The target was a polymerase beta nucleotidyltransferase domain-containing protein from Synechococcales.

Target sequence: MLVSPAQRRIWRQRRHEAIALAQARERAARRLAAQAASRLRQGWPGIEGVWLFGSVAEGRTQSSSDMDLAVAGLPPEALLTARAELDNLAAARQAPFIPIDLVCLESLPPHWQQRIRERAIVL

Starting nanobody (VHH), numbered sequentially along the chain: EVQLVESGGGLVQPGGSLTLSCAASGFTFSDYSMAWYRQAPGKKRELVAFINTGGSTTYMDSVKGRFTISRDNAKNSVYLQMNSLRAEDTAVYYCAAARVGVLSPSWGQGTLVTVSS

This is the structural model for those sequences.
Amino acid sequence: MLVSPAQRRIWRQRRHEAIALAQARERAARRLAAQAASRLRQGWPGIEGVWLFGSVAEGRTQSSSDMDLAVAGLPPEALLTARAELDNLAAARQAPFIPIDLVCLESLPPHWQQRIRERAIVL
Amino acid sequence: EVQLVESGGGLVQPGGSLTLSCAASGFTFSDYSMAWYRQAPGKKRELVAFINTGGSTTYMDSVKGRFTISRDNAKNSVYLQMNSLRAEDTAVYYCAAARVGVLSPSWGQGTLVTVSS
């Protein structure tokens, strides 16, 4: 079955639109990440570091990507409250809504801890 | 005063299932994010599953696909459906509640889950 020139133009147009949406989501996610790091340090002054990692940090953001944050020096018992604060921050955005996946760095396997410290974006 | 009461723990064989329940009172339940934590002997307490006020959920990696957190605001209750249980899931499970602006969560007393042959 042959693909018409018009069909090829439609497919290229949709690909360009998808790339643009992903880039916009990535920019919004990076701005939200900075706000989240600031809020975390305000609530828990003992935090030792905050990193943005995963697809957003690596420039592979898709339209459905979550924002992955790692935090060091947050007591494990505080993670619920920290997530609740960050969910409120993300919900206050006009658009787009970007879920925040917050993890304690110390809870990850040592190889992941090293990878994040070496390659993730420091916030 | 916030009160959280867990139930549903017990002894179960590997591969089995349990449903944990947490009944809440003393606060406006719909304003709170809820979570299940667990603590095995000699280990730090860890967050297992989280559900925000809007019903969005997250899970620790080792339980994804096996555990489901849910809430029923009409019954002031949160649940943890645990399937495909493994020995490493053995722990005391705690219900926890938090709202924006309060930095300390409220805790239940815990319910024991033992996964053993």

The structures and binding outcomes that follow were all computed, with no affinity measurement behind them.

With the starting design as the baseline, Val100→Leu in the binder's CDR3 lowered predicted affinity for the target. Valine had rested against the target's Asn88, whereas the leucine variant could not be placed on the target with confidence. A longer hydrocarbon side chain was probably a poor partner for that polar amide. The starting sequence remained the working design.

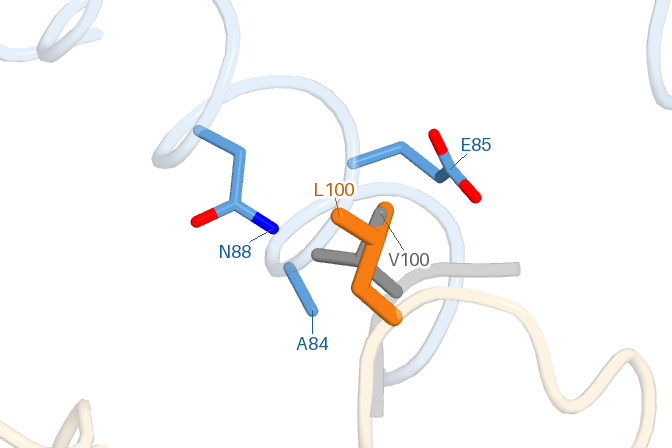
Val100→Leu, with the old side chain in gray, the new one in orange, and target residues Ala84, Glu85 and Asn88 in blue. Here and below, any dashes link polar atoms that lie close in one sampled model; the text counts only contacts that most of the models share.

With Pro105→Leu installed in CDR3, the nanobody was predicted to be an inferior binder. Proline had only grazed the target's Glu77, Leu80 and Thr81, and the variant had no reliable binding geometry. Since proline's ring restricts the backbone, its value may have lain in shaping the loop.

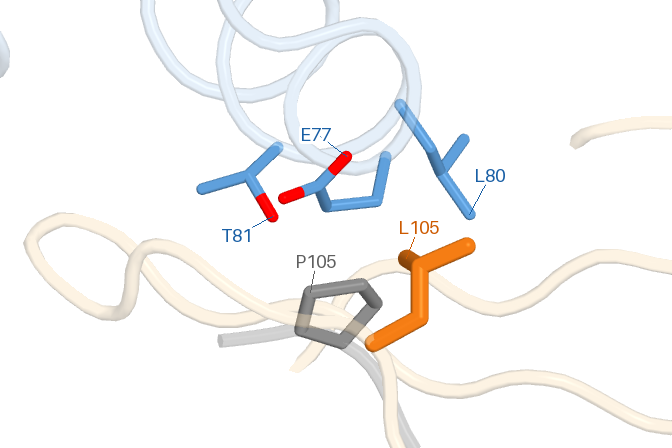
Pro105→Leu beside target residues Glu77, Leu80 and Thr81.

The Ala35→Trp variant, altered in CDR1, was expected to lose affinity for the target. Alanine's methyl group had sat against the target's Leu80, and with tryptophan the position of the binder became uncertain. The indole was probably too large for a space that a methyl group and Leu80 already shared.

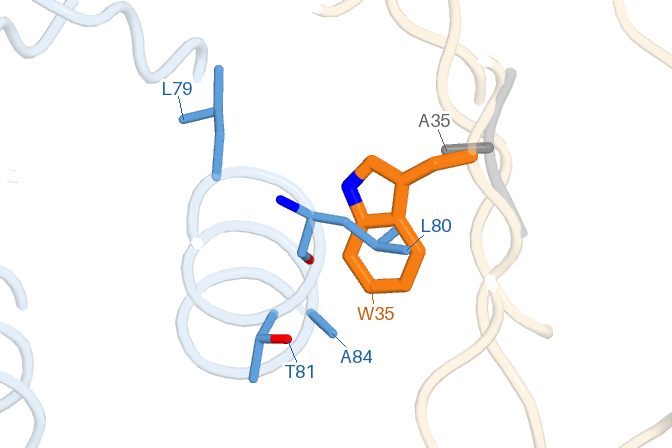
Ala35→Trp laid onto the earlier design's pose, with target residues Leu79, Leu80, Thr81 and Ala84.

The predicted effect of Leu103→Gln in CDR3 was weaker binding. Leucine had leaned on the target's Trp44 while its backbone formed a hydrogen bond to the target's Thr81. No dependable complex emerged for the variant. Glutamine offers the same backbone, so the likelier cause was the loss of a hydrophobic partner for the tryptophan.

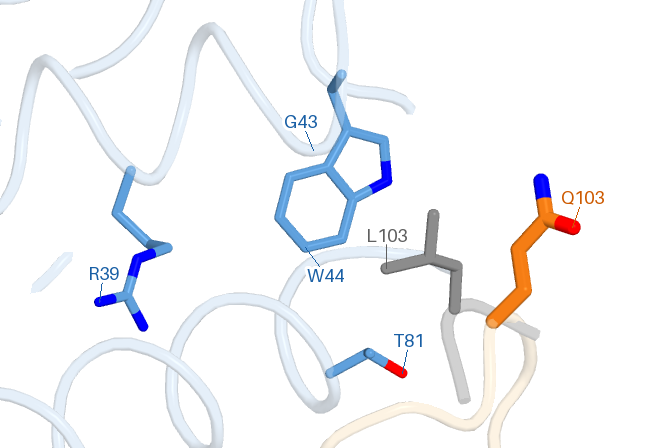
Leu103→Gln among target residues Arg39, Gly43, Trp44 and Thr81.

The modelled interaction benefited from Phe50→Met in CDR2. Phenylalanine had lain against the target's Leu80, Arg83 and Asp87, and methionine kept the contacts with Leu80 and Arg83. Elsewhere, the binder's Leu103 gained packing with target Gly43, and its Pro105 with target Thr81. A flexible hydrophobic side chain may have let CDR3 settle more closely. This variant became the working design.

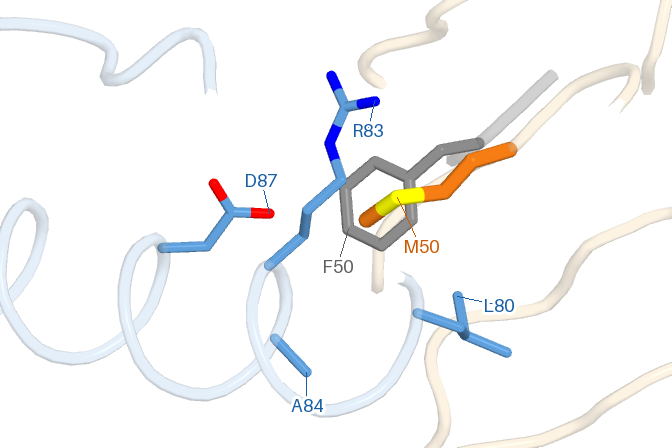
Phe50→Met with target residues Leu80, Arg83, Ala84 and Asp87.

When Val102→Glu was introduced in CDR3, the computed verdict for binding was essentially no change. Both side chains only brushed the target's Thr81 and Glu85, which suggested a position peripheral enough to accept a charge. The binder's Leu103 lost its packing with target Trp44, at no evident net cost. The mutation was not carried forward.

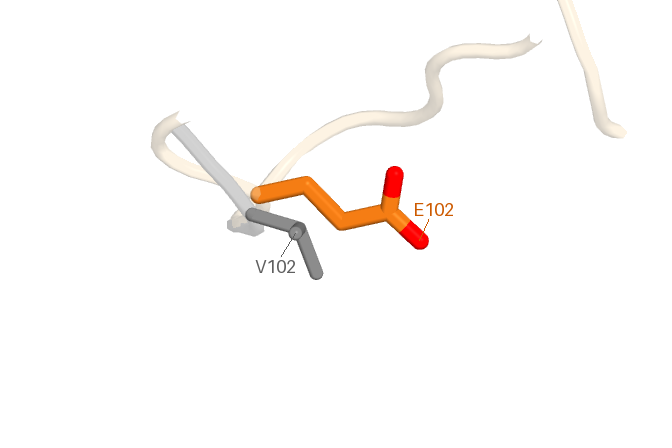
Val102→Glu, with no target residue close enough to be drawn.

Relative to the working design, Ala97→Val in CDR3 sharply lowered predicted affinity. Alanine had made only glancing contact with the target's Leu80, and the variant found no convincing placement. So light a contact did not explain the size of the loss, although a branched side chain might have crowded the base of the loop.

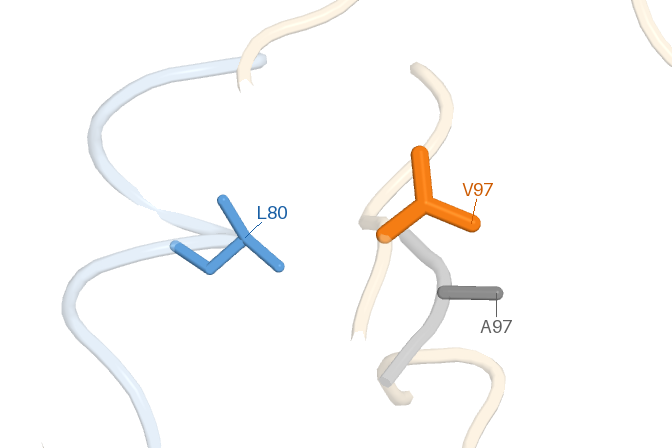
Ala97→Val next to target residue Leu80.

With Gly101→Tyr installed in CDR3, the nanobody was modelled as a far inferior binder. The glycine backbone had formed a hydrogen bond to the target's Glu85, while the variant's contacts could not be established. Glycine can adopt backbone angles that other residues resist, so tyrosine may have distorted the loop or simply lacked room.

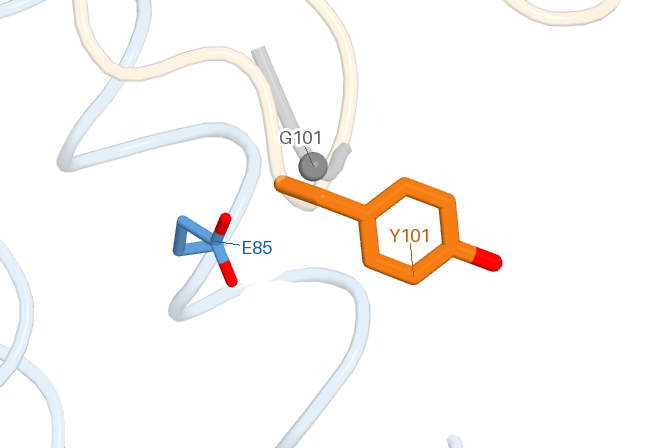
Gly101→Tyr with target residue Glu85.

The Val100→Ser variant was predicted to gain affinity for the target. Where the binder's valine had merely pressed against target Asn88, serine both packed with and hydrogen-bonded to target Glu85 and Asn88. A small hydroxyl side chain plausibly suited this carboxylate and amide, in keeping with leucine's earlier poor showing. The gain came even though the binder's Leu103 lost its packing with target Gly43 and Trp44 and its backbone hydrogen bond to Thr81. Ser100 joined Met50 in the working design.

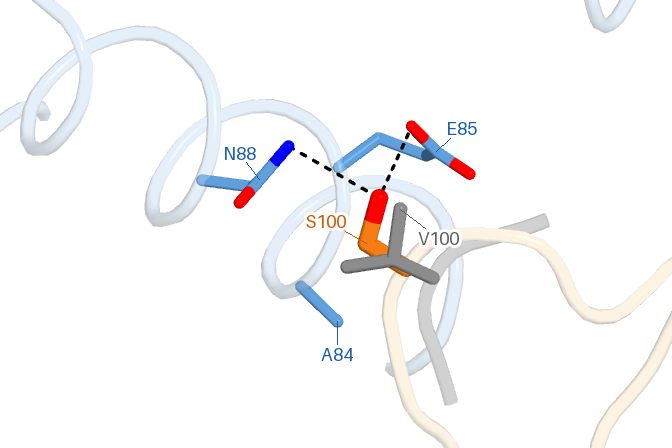
Val100→Ser beside target residues Ala84, Glu85 and Asn88.

The expected effect of Thr58→Ile in CDR2 was weaker binding. Threonine had formed a hydrogen bond to the target's Arg83, whereas isoleucine only lay against it. Both residues branch at the beta carbon, but isoleucine has no hydroxyl, and its extra hydrocarbon apparently did not repay the lost polar interaction.

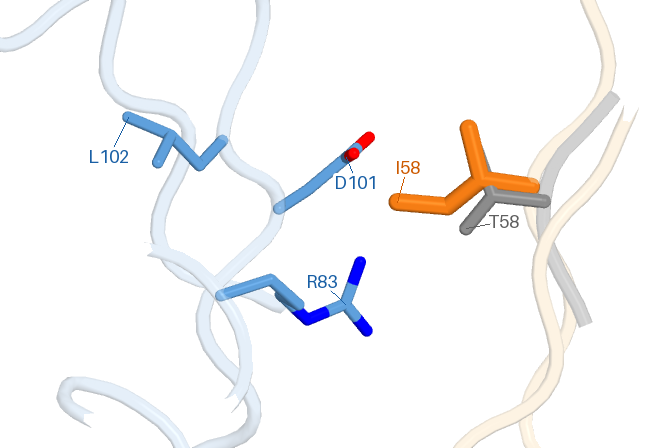
Thr58→Ile with target residues Arg83, Asp101 and Leu102.

The computed interaction suffered severely with Pro105→Ser. The binder's proline had been in light contact with target Glu77 and Thr81, and the serine variant gave no trustworthy arrangement. A larger hydrophobic residue and a small polar one had now both fared poorly here, which pointed to the backbone constraint that neither could supply.

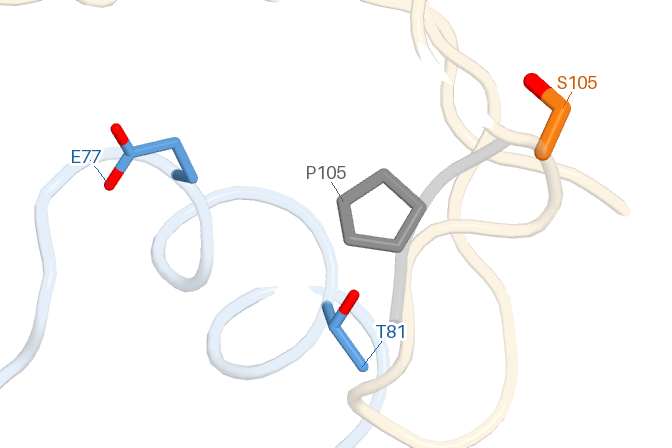
Pro105→Ser laid onto the earlier design's pose, with target residues Glu77 and Thr81.

When Asn52→Ser was introduced in CDR2, the predicted verdict for binding was impairment. Asparagine had made a hydrogen bond to the target's Asp87, which serine scarcely reached. Either side chain can donate a hydrogen bond to a carboxylate, so the difference was probably one of length. The working design kept asparagine.

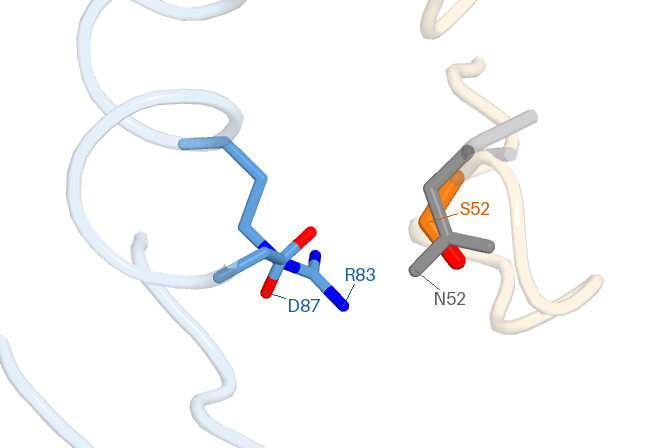
Asn52→Ser near target residues Arg83 and Asp87.

With the working design as the baseline, Ala98→Gly in CDR3 raised predicted affinity. Alanine had packed against the target's Leu80 and Thr81, while glycine only skimmed those residues and Ala84. However, the binder's Leu103 recovered its packing with target Gly43 and Trp44 and its backbone hydrogen bond to Thr81. Removing the methyl group may have given the loop the room or freedom to engage through Ser100 and Leu103 together. Gly98 was carried forward.

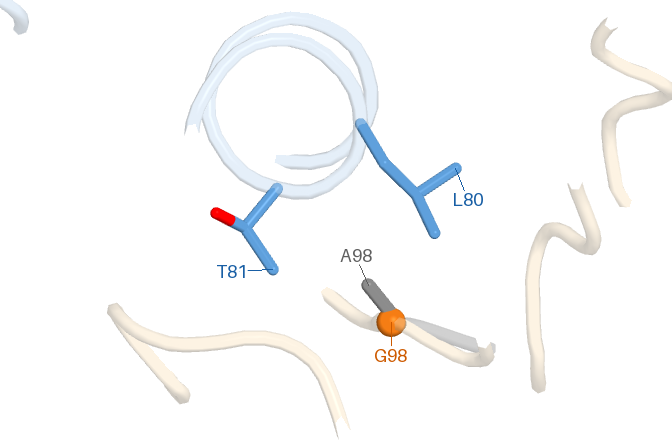
Ala98→Gly with target residues Leu80 and Thr81.

With Ser33→Gly installed in CDR1, the nanobody was predicted to be a roughly equivalent binder. Serine had made marginal contact with the target's Leu80 and Ala84, and glycine retained only a faint touch on Leu80. The side chain seemed to contribute little, and the working design stayed as it was.

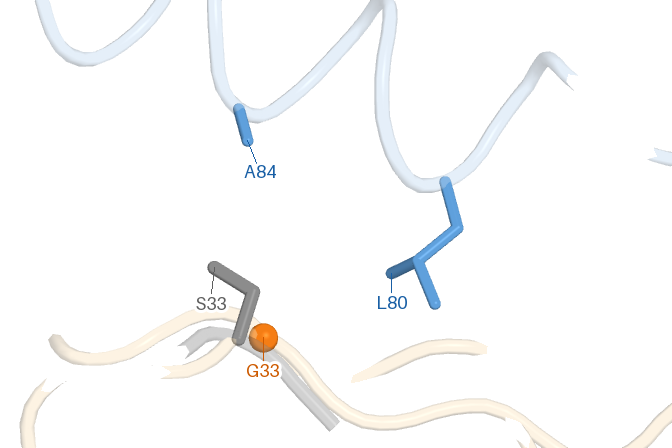
Ser33→Gly beside target residues Leu80 and Ala84.

The Arg99→Gly variant, altered in CDR3, was expected to lose a great deal of affinity. Arginine had only grazed the target's Thr81 and Ala84, yet without it the binder could not be reliably positioned. These contacts did not account for the result. One possibility was that a second glycine directly after the binder's Gly98 left the loop too flexible.

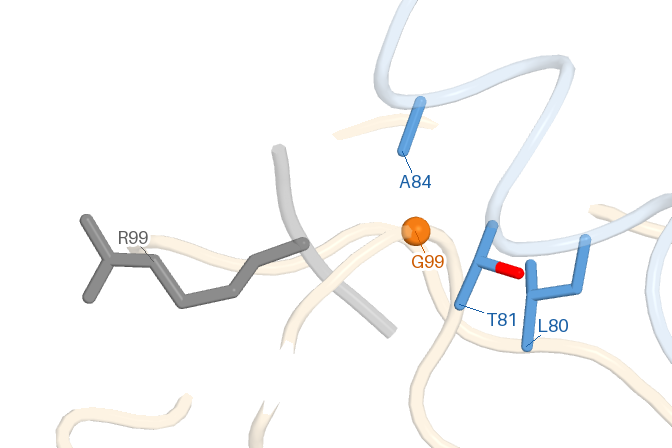
Arg99→Gly laid onto the earlier design's pose, with target residues Leu80, Thr81 and Ala84.

The predicted effect of Met50→Phe, which restored the starting CDR2 residue, was stronger binding. Both side chains lay against the target's Leu80 and Arg83, but with phenylalanine the binder's framework Leu47 gained packing with Leu80. Methionine had been favored before Ser100 and Gly98 were present, so the preference here appeared to depend on CDR3. The altered loop may have seated the binder in a way that better accommodated the rigid ring. Phe50 entered the working design.

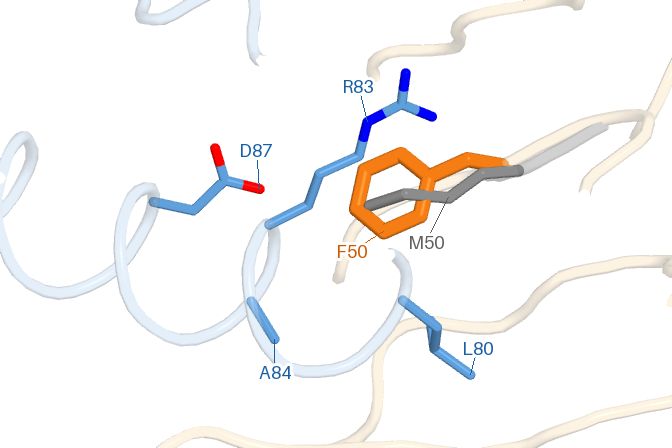
Met50→Phe with target residues Leu80, Arg83, Ala84 and Asp87.

The modelled interaction suffered greatly with Ala35→Tyr in CDR1. Alanine had still been nestled against the target's Leu80, and the tyrosine variant yielded no well-defined complex. Together with the tryptophan result, this suggested that the site had no room for an aromatic ring.

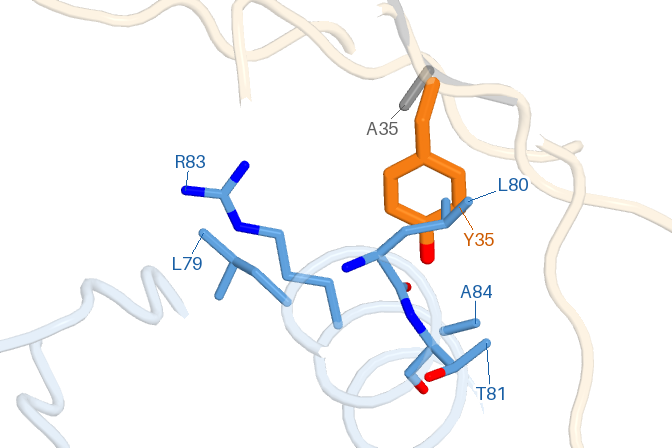
Ala35→Tyr laid onto the earlier design's pose, with target residues Leu79, Leu80, Thr81, Arg83 and Ala84.

When Gly98→Phe was introduced in CDR3, the computed verdict for binding was severe impairment. Glycine had lightly touched the target's Leu80, Thr81 and Ala84, and with phenylalanine the binding mode was unresolved. Since even alanine had ranked below glycine, the ring probably obstructed the loop's approach to the target helix. Glycine was retained.

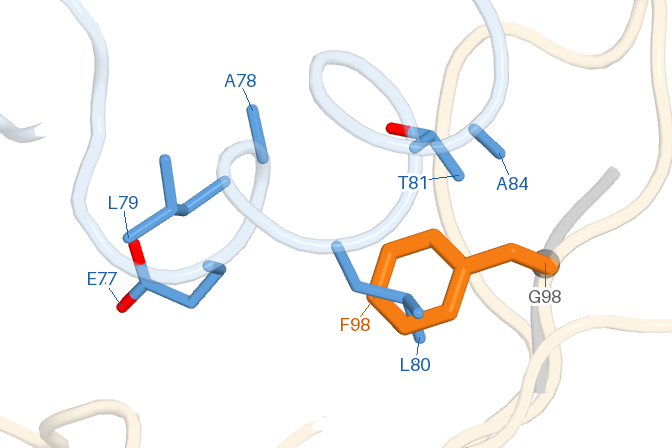
Gly98→Phe laid onto the earlier design's pose, with target residues Glu77 through Thr81 and Ala84.

The best design of the series was the working design left by the Met50→Phe step, and its predicted binding was far better than that of the start. Because position 50 had returned to phenylalanine, it differed from the starting nanobody only by Ala98→Gly + Val100→Ser.

Final sequence: EVQLVESGGGLVQPGGSLTLSCAASGFTFSDYSMAWYRQAPGKKRELVAFINTGGSTTYMDSVKGRFTISRDNAKNSVYLQMNSLRAEDTAVYYCAAGRSGVLSPSWGQGTLVTVSS

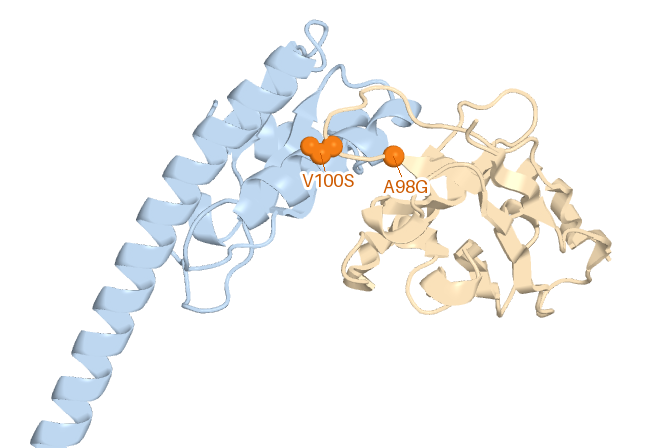
The whole final complex, with the target in pale blue, the binder in pale orange, and the changes Ala98→Gly + Val100→Ser as orange spheres.

The predictions favored a binder that covered the target's helical stretch from Pro76 to Asn88 with a hydrophobic center and polar surroundings. In the confidently modelled final interface, target Leu80 was met by the binder's Ala35, Tyr37, Leu47 and Phe50. Position 35 called for a small side chain, and position 50 for a sizeable hydrophobic one, with phenylalanine preferred alongside the final CDR3. The framework contributed directly, although no step tested it: Tyr37 hydrogen-bonded to the target backbone at Pro76, Glu77 and Leu80, Leu47 also met target Leu79, and Trp107 lay against target Glu77.

Around that center, the predictions favored polar groups of suitable reach: serine at binder position 100 for target Glu85 and Asn88, asparagine at 52 for target Asp87, and threonine at 58 beside target Arg83, though this last contact appeared as packing alone in the final model. In CDR3 they favored glycine at 98, glycine at 101 with its backbone bonded to target Glu85, leucine at 103 against target Gly43 and Trp44, and proline at 105 against target Thr81.

The mutations to avoid, by the same predictions, were added bulk at binder positions 35, 97, 98 and 101, hydrocarbon in place of the hydroxyl at 58 or 100, a shorter side chain at 52, a polar one at 103, and loss of Arg99 or Pro105. Light contact with the target did not mark a position as free to vary: the binder's Ser33 and Val102 tolerated the mutations tried, while Ala97, Arg99 and Pro105 did not.